Client: Which surface of the target does this nanobody cover? The target is a thermonuclease family protein from Alphaproteobacteria.

Target sequence: MPALAAAVSFPRCAIMPVGNCVVDGDTFHYDGLKIRIADIDTPETNPPRCAYEADLGRRATSRLQQLLAAGPIDLRRIDRDEDTYGRKLRIVMRDGQSIGRILVAEGLARTWTGRRQPWC

Starting binder: QVQLVETGGGLVQAGGSLRLSCATSGFTFSIYALGWYRQAPGKERELVASIFNDGFIIYADSVKGRFTISRDNAKNTISLEMNSLKPDDTAVYYCNIFSLRPGGINNWGQGTQVTVSS

Computed backbone of the complex, before any changes:
Amino acid sequence: MPALAAAVSFPRCAIMPVGNCVVDGDTFHYDGLKIRIADIDTPETNPPRCAYEADLGRRATSRLQQLLAAGPIDLRRIDRDEDTYGRKLRIVMRDGQSIGRILVAEGLARTWTGRRQPWC
Amino acid sequence: QVQLVETGGGLVQAGGSLRLSCATSGFTFSIYALGWYRQAPGKERELVASIFNDGFIIYADSVKGRFTISRDNAKNTISLEMNSLKPDDTAVYYCNIFSLRPGGINNWGQGTQVTVSS
């Protein structure tokens, strides 16, 4: 059996992330950077504030892993390069489609309005 | 009261085409994003295609290149042109407005059945 082509893998991040990995539905590590998907908001997973947020956050995280691993992505800058935590703010694109908008359309995220809104 | 009514389903042979339509009322159509969803027997409802109010379009990987979503703001409708249909496309198809707020996606109608025979 030939080795599988070197698909980019996106496991969930360990406590000390090394390499590409997904933190939650809107945050991941890629190519040495910590990326915040700029146009969406997903439920918190560590810690969630209620069962609804916990469940939806797990589903959003798992779906982001699938979407990122499905093929090459392109990171588009916005006017602001980083948030106050040093995460790179990017719109994540594949084949002309925003991965963030896919999550919104699937009911796993909502459009970012400039501030975090409660899930509970 | 928000209403969304799906039409255009039917029985078609594999490789065939159908065009679904979603008539909407009770909201300001031009400022909302809408999507087509489908649910096959024993499966969860899944996104098929969506069209945002700024014109951005999303397709599920399984339908990309075969299905085309469009919106007509004058008629308050969205449509789904389905080409090269496969038996795996068999499902009840629904349209809905989408946002993720407390309460989730609501206003599911009866849908329209699409059956693709081999």

Consultant: It covers a helix carrying Arg101, Ile102, Val104, Ala105 and Glu106, along with Gln97 in the preceding loop. The binder meets these with CDR2, Phe98 of CDR3, and framework residues Tyr37 and Leu47. Numbering is sequential along each chain, with no antibody scheme. Every structure and outcome here is computed, and none has been confirmed by experiment.

Client: The first step changes the binder's isoleucine 58 to methionine. Is that a better binder?

Consultant: No, it is predicted to be far poorer. Ile58, in CDR2, rests against target Gln97, Arg101 and Ile102, whereas the methionine version has no reliable placement. A longer, more flexible chain may fit badly where a compact, branched one sits. The starting design stays.

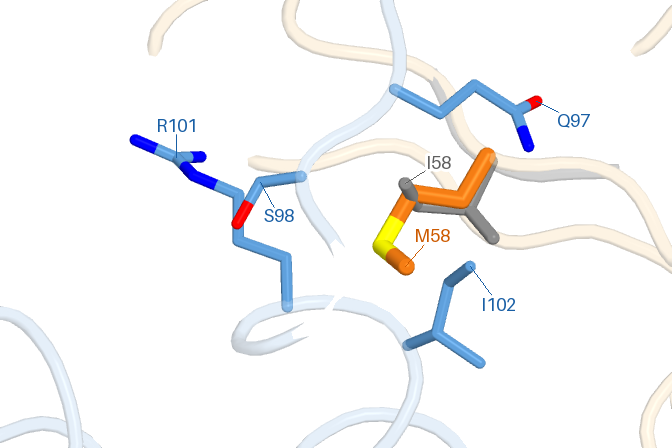
Isoleucine 58 to methionine, overlaid on the earlier pose, with the old side chain gray, the new one orange, and target Gln97, Ser98, Arg101 and Ile102 blue. Each close-up shows one of several predicted models, with close polar atoms joined by dashes; the text counts only contacts that most of the models share.

Client: Would you expect phenylalanine 56 to glutamine to loosen the binder's hold?

Consultant: No, the predicted hold tightens. This CDR2 position still lies against target Arg101, and the glutamine adds a hydrogen bond to it, which plausibly helps. Binder Pro102 also gains contact with target Gln117. This becomes the best design so far.

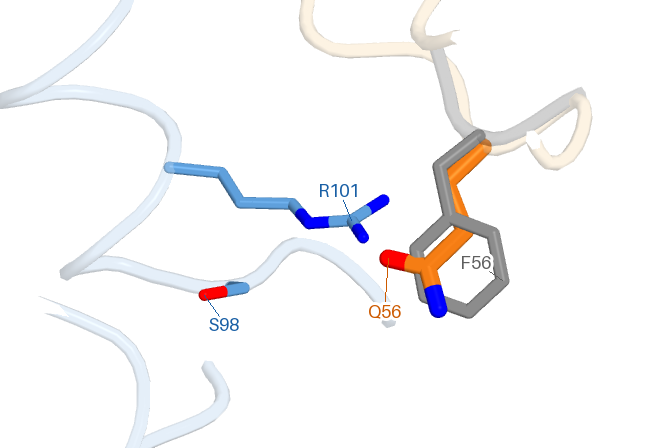
Phenylalanine 56 to glutamine, with target Ser98 and Arg101.

Client: Could isoleucine 31 to asparagine cost the binder some grip?

Consultant: No, the modelled grip stays about as before. Neither side chain at this CDR1 position keeps a steady contact with the target, so the added polarity probably matters little. Ile31 stays.

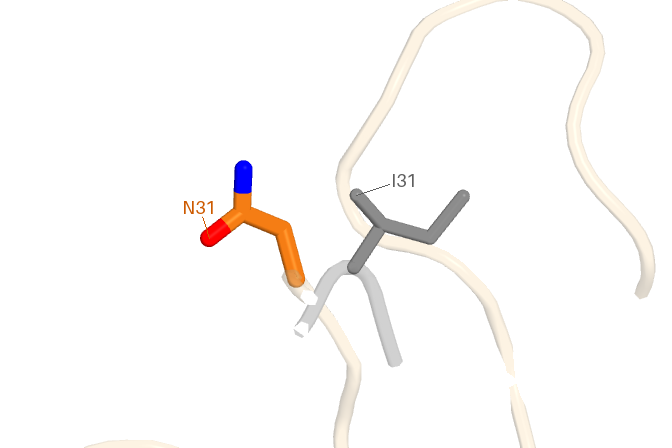
Isoleucine 31 to asparagine, with no target residue close enough to draw.

Client: Hypothetically, would phenylalanine 98 to histidine make the binder worse or better?

Consultant: Worse, by prediction. Phe98 covers target Val104 and Ala105, while histidine reaches only Ala105. The binder shifts, and its Pro102 leaves target Gln117. A smaller, more polar ring seems less suited to this nonpolar patch, so Phe98 is retained.

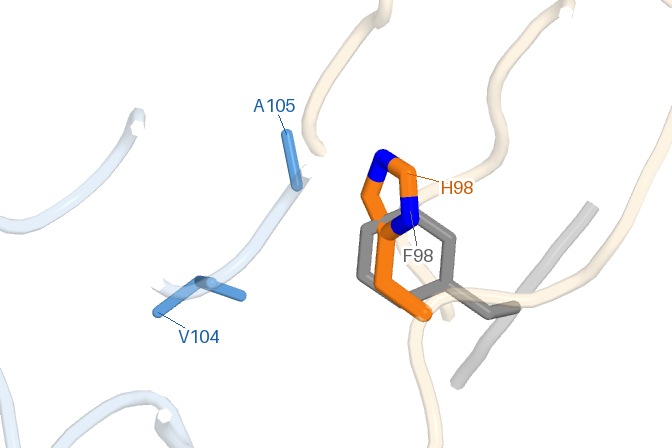
Phenylalanine 98 to histidine, with target Val104 and Ala105.

Client: After phenylalanine 29 to tyrosine, does the binder bind more or less avidly?

Consultant: More avidly, the prediction suggests. Neither ring at this CDR1 position touches the target consistently, so the contacts do not explain the gain. Tyr29 joins Gln56 in the best design so far.

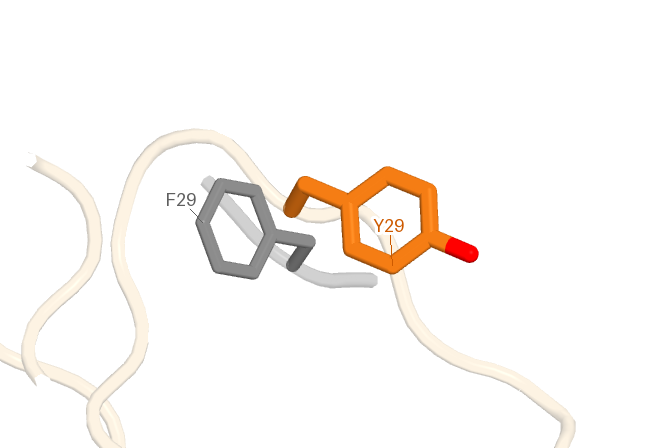
Phenylalanine 29 to tyrosine, with no target residue near enough to show.

Client: Does glutamine 56 to tyrosine give a better binder than that?

Consultant: Yes, it is the better binder as modelled. In the preceding design, Gln56 simply leans on target Arg101. Tyrosine keeps that contact, lies against target Ser98 and hydrogen bonds to its backbone, so the ring and hydroxyl may help by spanning helix and loop. Elsewhere, binder Lys64 meets target Gln97 as binder Ile58 leaves it, and binder Pro102 reaches target Arg110. Tyr56 is carried forward.

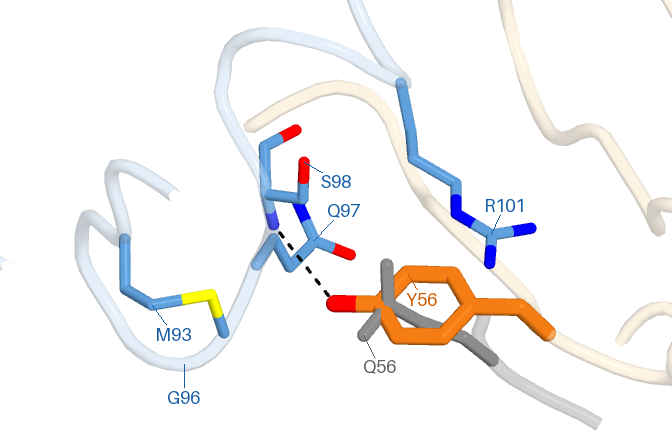
Glutamine 56 to tyrosine, with target Met93, Gly96, Gln97, Ser98 and Arg101.

Client: Would serine 50 to tyrosine loosen the binder's hold?

Consultant: Yes, the predicted hold loosens greatly. Ser50, in CDR2, only grazes target Ala105, and with tyrosine no dependable arrangement of the complex emerges. There is probably too little room for a large ring, and serine stays.

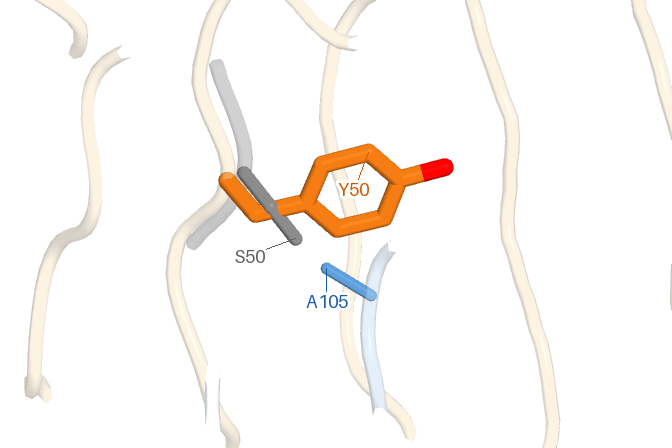
Serine 50 to tyrosine, with target Ala105.

Client: Could the next step, isoleucine 58 to threonine, cost the binder grip?

Consultant: Yes, the computed grip weakens sharply. Ile58 now sits against target Arg101 and Ile102, and threonine leaves the binder's position uncertain. It keeps the branching but is smaller and polar, which suggests that branching alone is insufficient. The replacement is dropped.

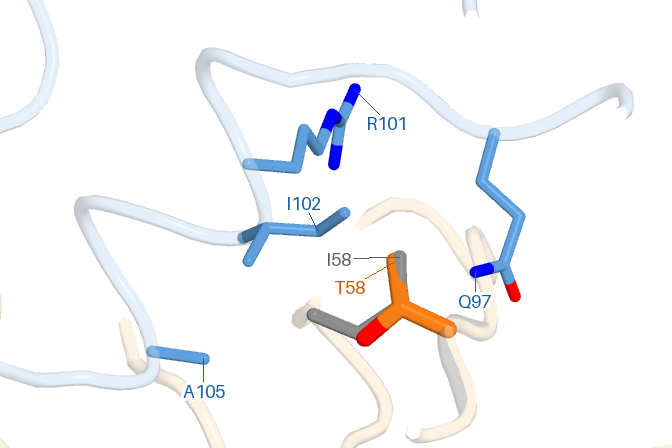
Isoleucine 58 to threonine, overlaid on the earlier pose, with target Gln97, Arg101, Ile102 and Ala105.

Client: Would isoleucine 58 to glutamine make binding worse or better?

Consultant: Much worse, in the prediction. The contacts with target Arg101 and Ile102 give way to an unsettled complex. An amide is presumably a poor partner for Ile102 and the hydrocarbon stem of Arg101, so the binder keeps isoleucine.

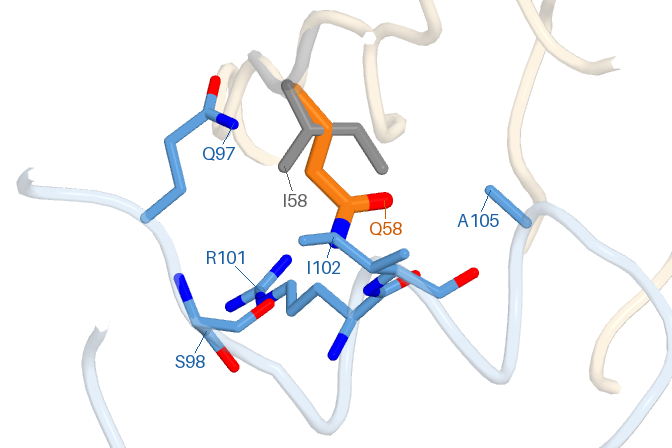
Isoleucine 58 to glutamine, overlaid on the earlier pose, near target Gln97, Arg101 and Ile102.

Client: After phenylalanine 52 to glutamate, does the binder bind more or less avidly?

Consultant: Far less avidly, as modelled. Phe52, in CDR2, lies across target Arg101 and Val104, and the glutamate version cannot be placed with confidence. Although an acid could in principle pair with arginine, losing the nonpolar ring apparently matters more. Phe52 stays.

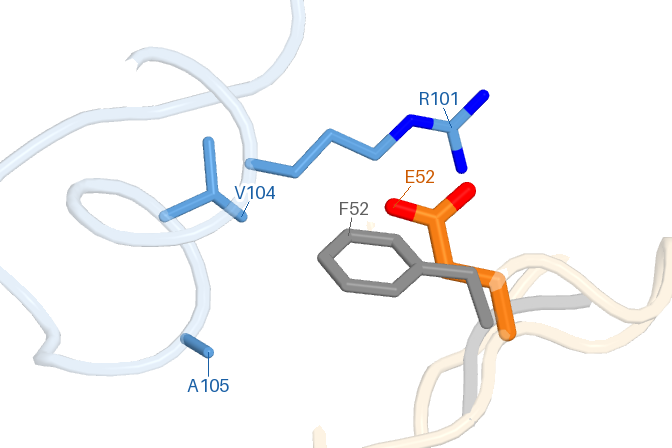
Phenylalanine 52 to glutamate, overlaid on the earlier pose, with target Arg101, Val104 and Ala105.

Client: Is the aspartate 54 to proline version a better binder than the best design so far?

Consultant: No, it is predicted to be much poorer. Asp54, in CDR2, forms a salt bridge with target Arg101, while proline yields no trustworthy complex. It both removes the charge and constrains the backbone, and either could be responsible. Asp54 is kept.

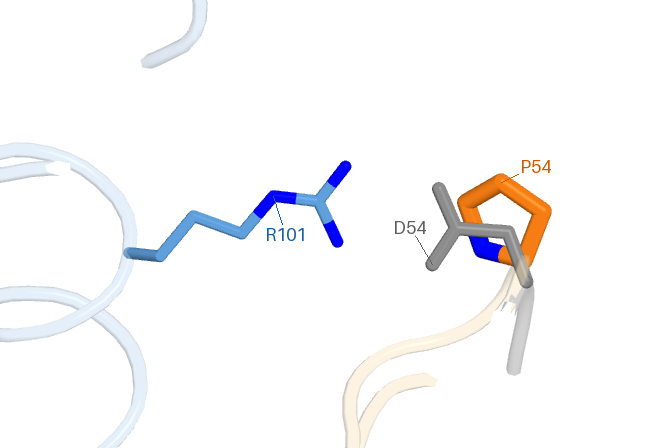
Aspartate 54 to proline, overlaid on the earlier pose, with target Arg101.

Client: Would you expect isoleucine 58 to tyrosine to loosen the binder's hold?

Consultant: Yes, the expected hold is far looser. Isoleucine's fit against target Arg101 and Ile102 is replaced by no clear binding arrangement, so it stays. With methionine, threonine and glutamine also faring badly, the site seems to need both isoleucine's shape and its nonpolar character.

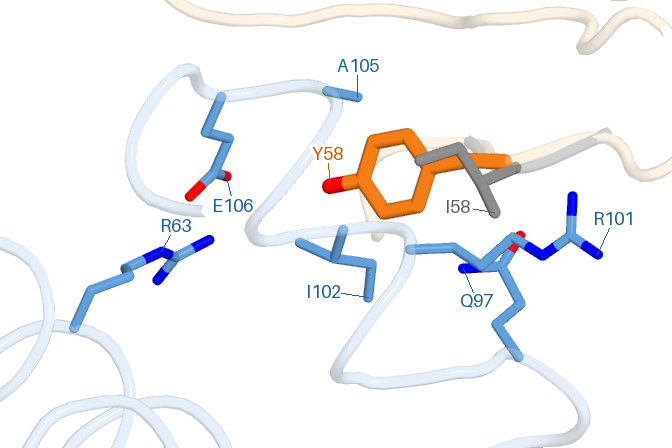
Isoleucine 58 to tyrosine, overlaid on the earlier pose, near target Arg101, Ile102, Ala105 and Glu106.

Client: Could phenylalanine 52 to tyrosine cost the binder some grip?

Consultant: Yes, a great deal of its predicted grip. Only a hydroxyl is added to the ring that touches target Arg101 and Val104, yet the binder's placement becomes doubtful. That hydroxyl may lack room or a hydrogen bonding partner. Phenylalanine remains.

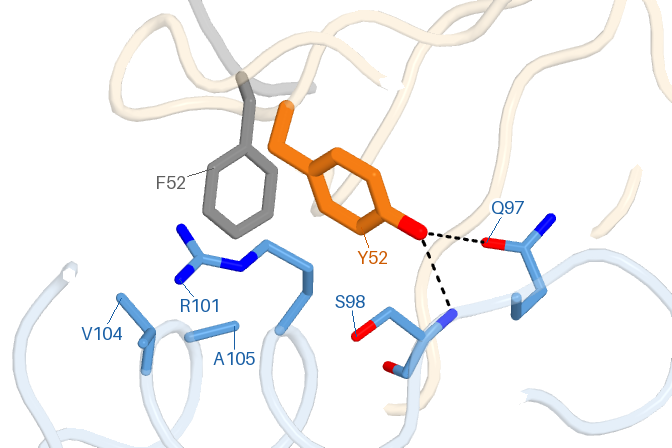
Phenylalanine 52 to tyrosine, near target Arg101, Val104 and Ala105.

Client: Hypothetically, would tyrosine 56 to isoleucine make the binder worse or better?

Consultant: Neither, according to the prediction. Isoleucine still touches target Arg101 but gives up the contact and backbone hydrogen bond with target Ser98. That bond therefore looks dispensable, and it is unlikely to be the whole reason for tyrosine's earlier gain. Tyr56 stays in the best design so far.

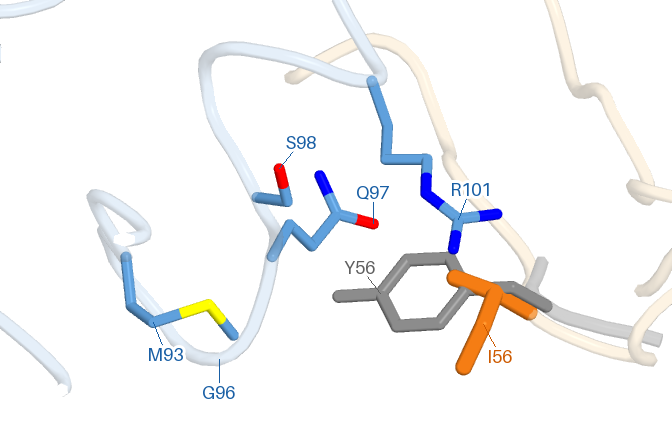
Tyrosine 56 to isoleucine, near target Gln97, Ser98 and Arg101.

Client: After phenylalanine 98 to serine, does the binder bind more or less avidly?

Consultant: Less avidly, as computed. The ring covers target Val104 and Ala105, whereas serine makes no lasting contact, probably because it is too short. Binder Leu100 settles against target Val104, but binder Pro102 loses target Arg110. The replacement is not kept.

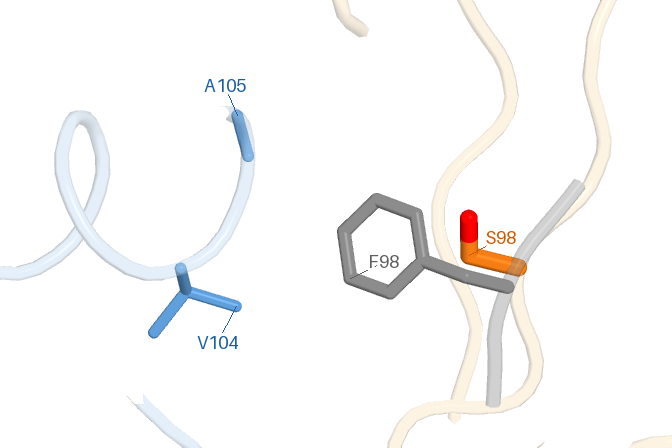
Phenylalanine 98 to serine, with target Val104 and Ala105.

Client: Does leucine 100 to alanine give a better binder?

Consultant: No, a far poorer one is predicted. Leu100, in CDR3, only brushes target Val104 and Thr111, yet the alanine version has no convincing position on the target. Such light contacts do not explain so large a loss, though leucine might support the shape of its own loop. It stays.

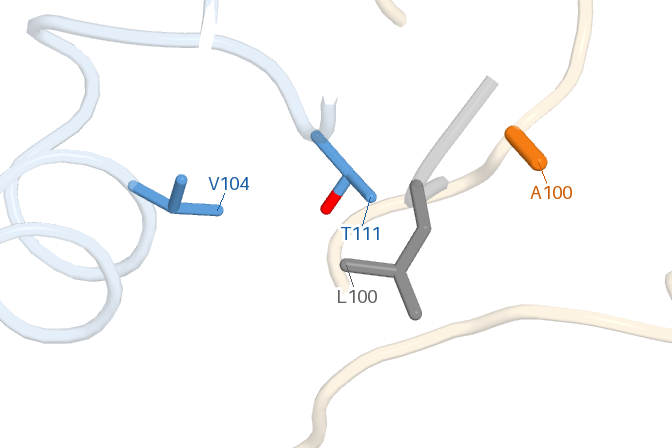
Leucine 100 to alanine, overlaid on the earlier pose, with target Val104 and Thr111.

Client: Would phenylalanine 98 to asparagine loosen the binder's hold?

Consultant: Yes, the modelled hold loosens. Asparagine trades the ring's contact with target Val104 and Ala105 for hydrogen bonds to their backbone, and binder Leu47 loses target Ala105. Taken with histidine and serine, this suggests that nonpolar coverage is worth more here than polar bonds. Phe98 remains.

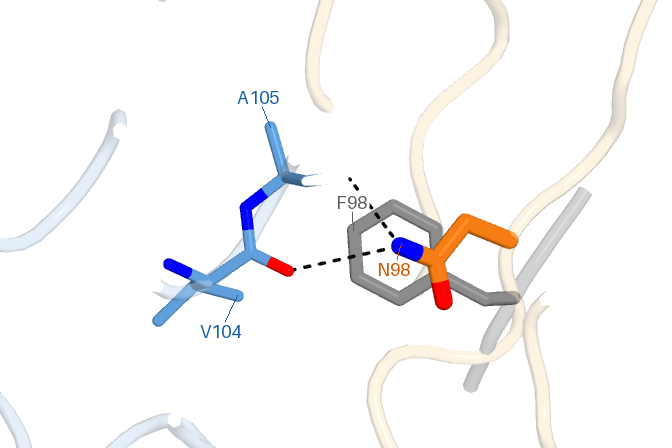
Phenylalanine 98 to asparagine, with target Val104 and Ala105.

Client: Could phenylalanine 52 to tryptophan cost the binder grip?

Consultant: Yes, the predicted grip falls steeply. Phenylalanine fits against target Arg101 and Val104, but the larger ring leaves the complex poorly defined. Given glutamate and tyrosine too, this looks like a snug site that tolerates neither extra bulk nor polarity. Phe52 is kept.

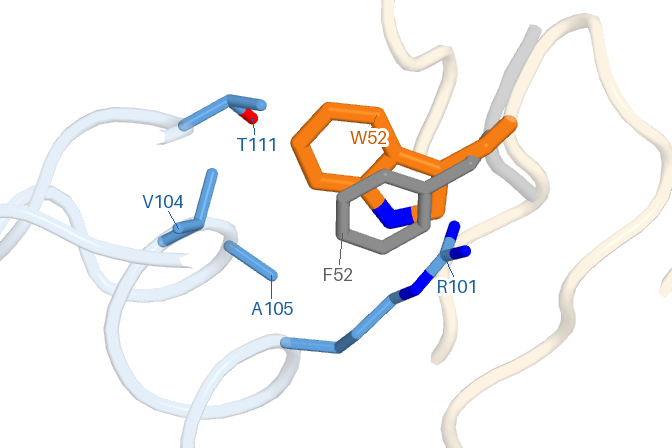
Phenylalanine 52 to tryptophan, overlaid on the earlier pose, with target Arg101, Val104, Ala105 and Thr111.

Client: Would proline 102 to aspartate make the binder worse or better?

Consultant: Better, by prediction, and the replacement is kept. Pro102, in CDR3, rests on target Arg110 and Gln117, while aspartate only skims target Arg110 and Trp119. The new contacts lie nearby: binder Leu100 and Gly104 form backbone-to-backbone hydrogen bonds with target Thr111 and Gly107 respectively, and binder Ile105 meets target Glu106. Removing proline's constraint may let CDR3 lie along the target's loop. The negative charge could also suit target Arg110, but no salt bridge appears.

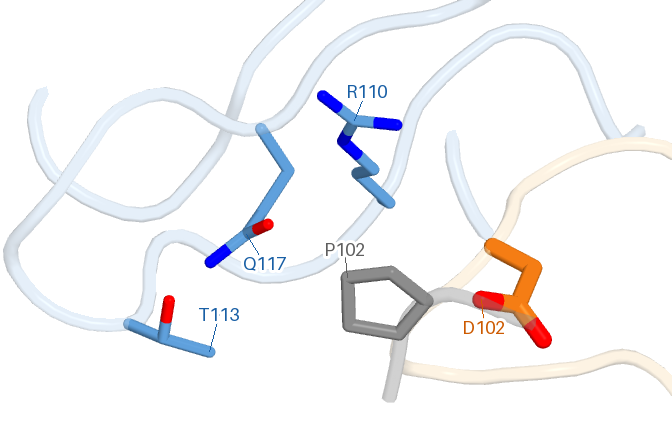
Proline 102 to aspartate, with target Arg110, Thr113 and Gln117.

Client: Which design is best overall?

Consultant: The one that differs from the start by phenylalanine 29 to tyrosine, phenylalanine 56 to tyrosine and proline 102 to aspartate. It is predicted to bind far better than the starting binder, with a confidently modelled interface.

Final binder: QVQLVETGGGLVQAGGSLRLSCATSGFTYSIYALGWYRQAPGKERELVASIFNDGYIIYADSVKGRFTISRDNAKNTISLEMNSLKPDDTAVYYCNIFSLRDGGINNWGQGTQVTVSS

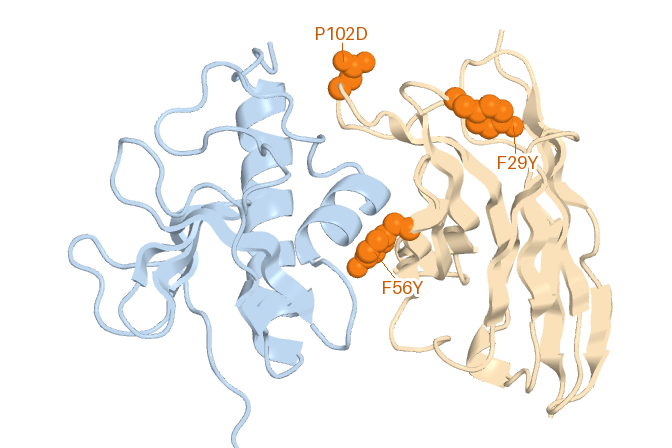
The whole final complex, with the target pale blue, the binder pale orange, and side chains that differ from the start as orange spheres.

Client: What does this target want from a binder?

Consultant: The predictions favor a close, largely nonpolar fit along its helix: binder Ile58 against target Arg101 and Ile102, binder Phe52 across target Arg101, Val104 and Ala105, and binder Phe98 over target Val104 and Ala105. They also favor surrounding target Arg101, with aspartate at binder position 54 for the salt bridge and tyrosine or isoleucine at 56.

Around that core, the favored design has binder Tyr37 hydrogen bonded to the backbone of target Ala105, and binder Asp61 and Lys64 in salt bridges with target Arg94 and Asp95, although no step tests those positions. Aspartate is preferred to proline at binder position 102, with the CDR3 backbone bonding to target Gly107 and Thr111. Tyrosine is preferred at binder position 29 for no evident reason.

On the binder, the predictions argue against smaller polar residues at 98, a bulky ring at 50, proline at 54 and trimming Leu100 to alanine. At 52 and 58, they disfavor even replacements that look conservative.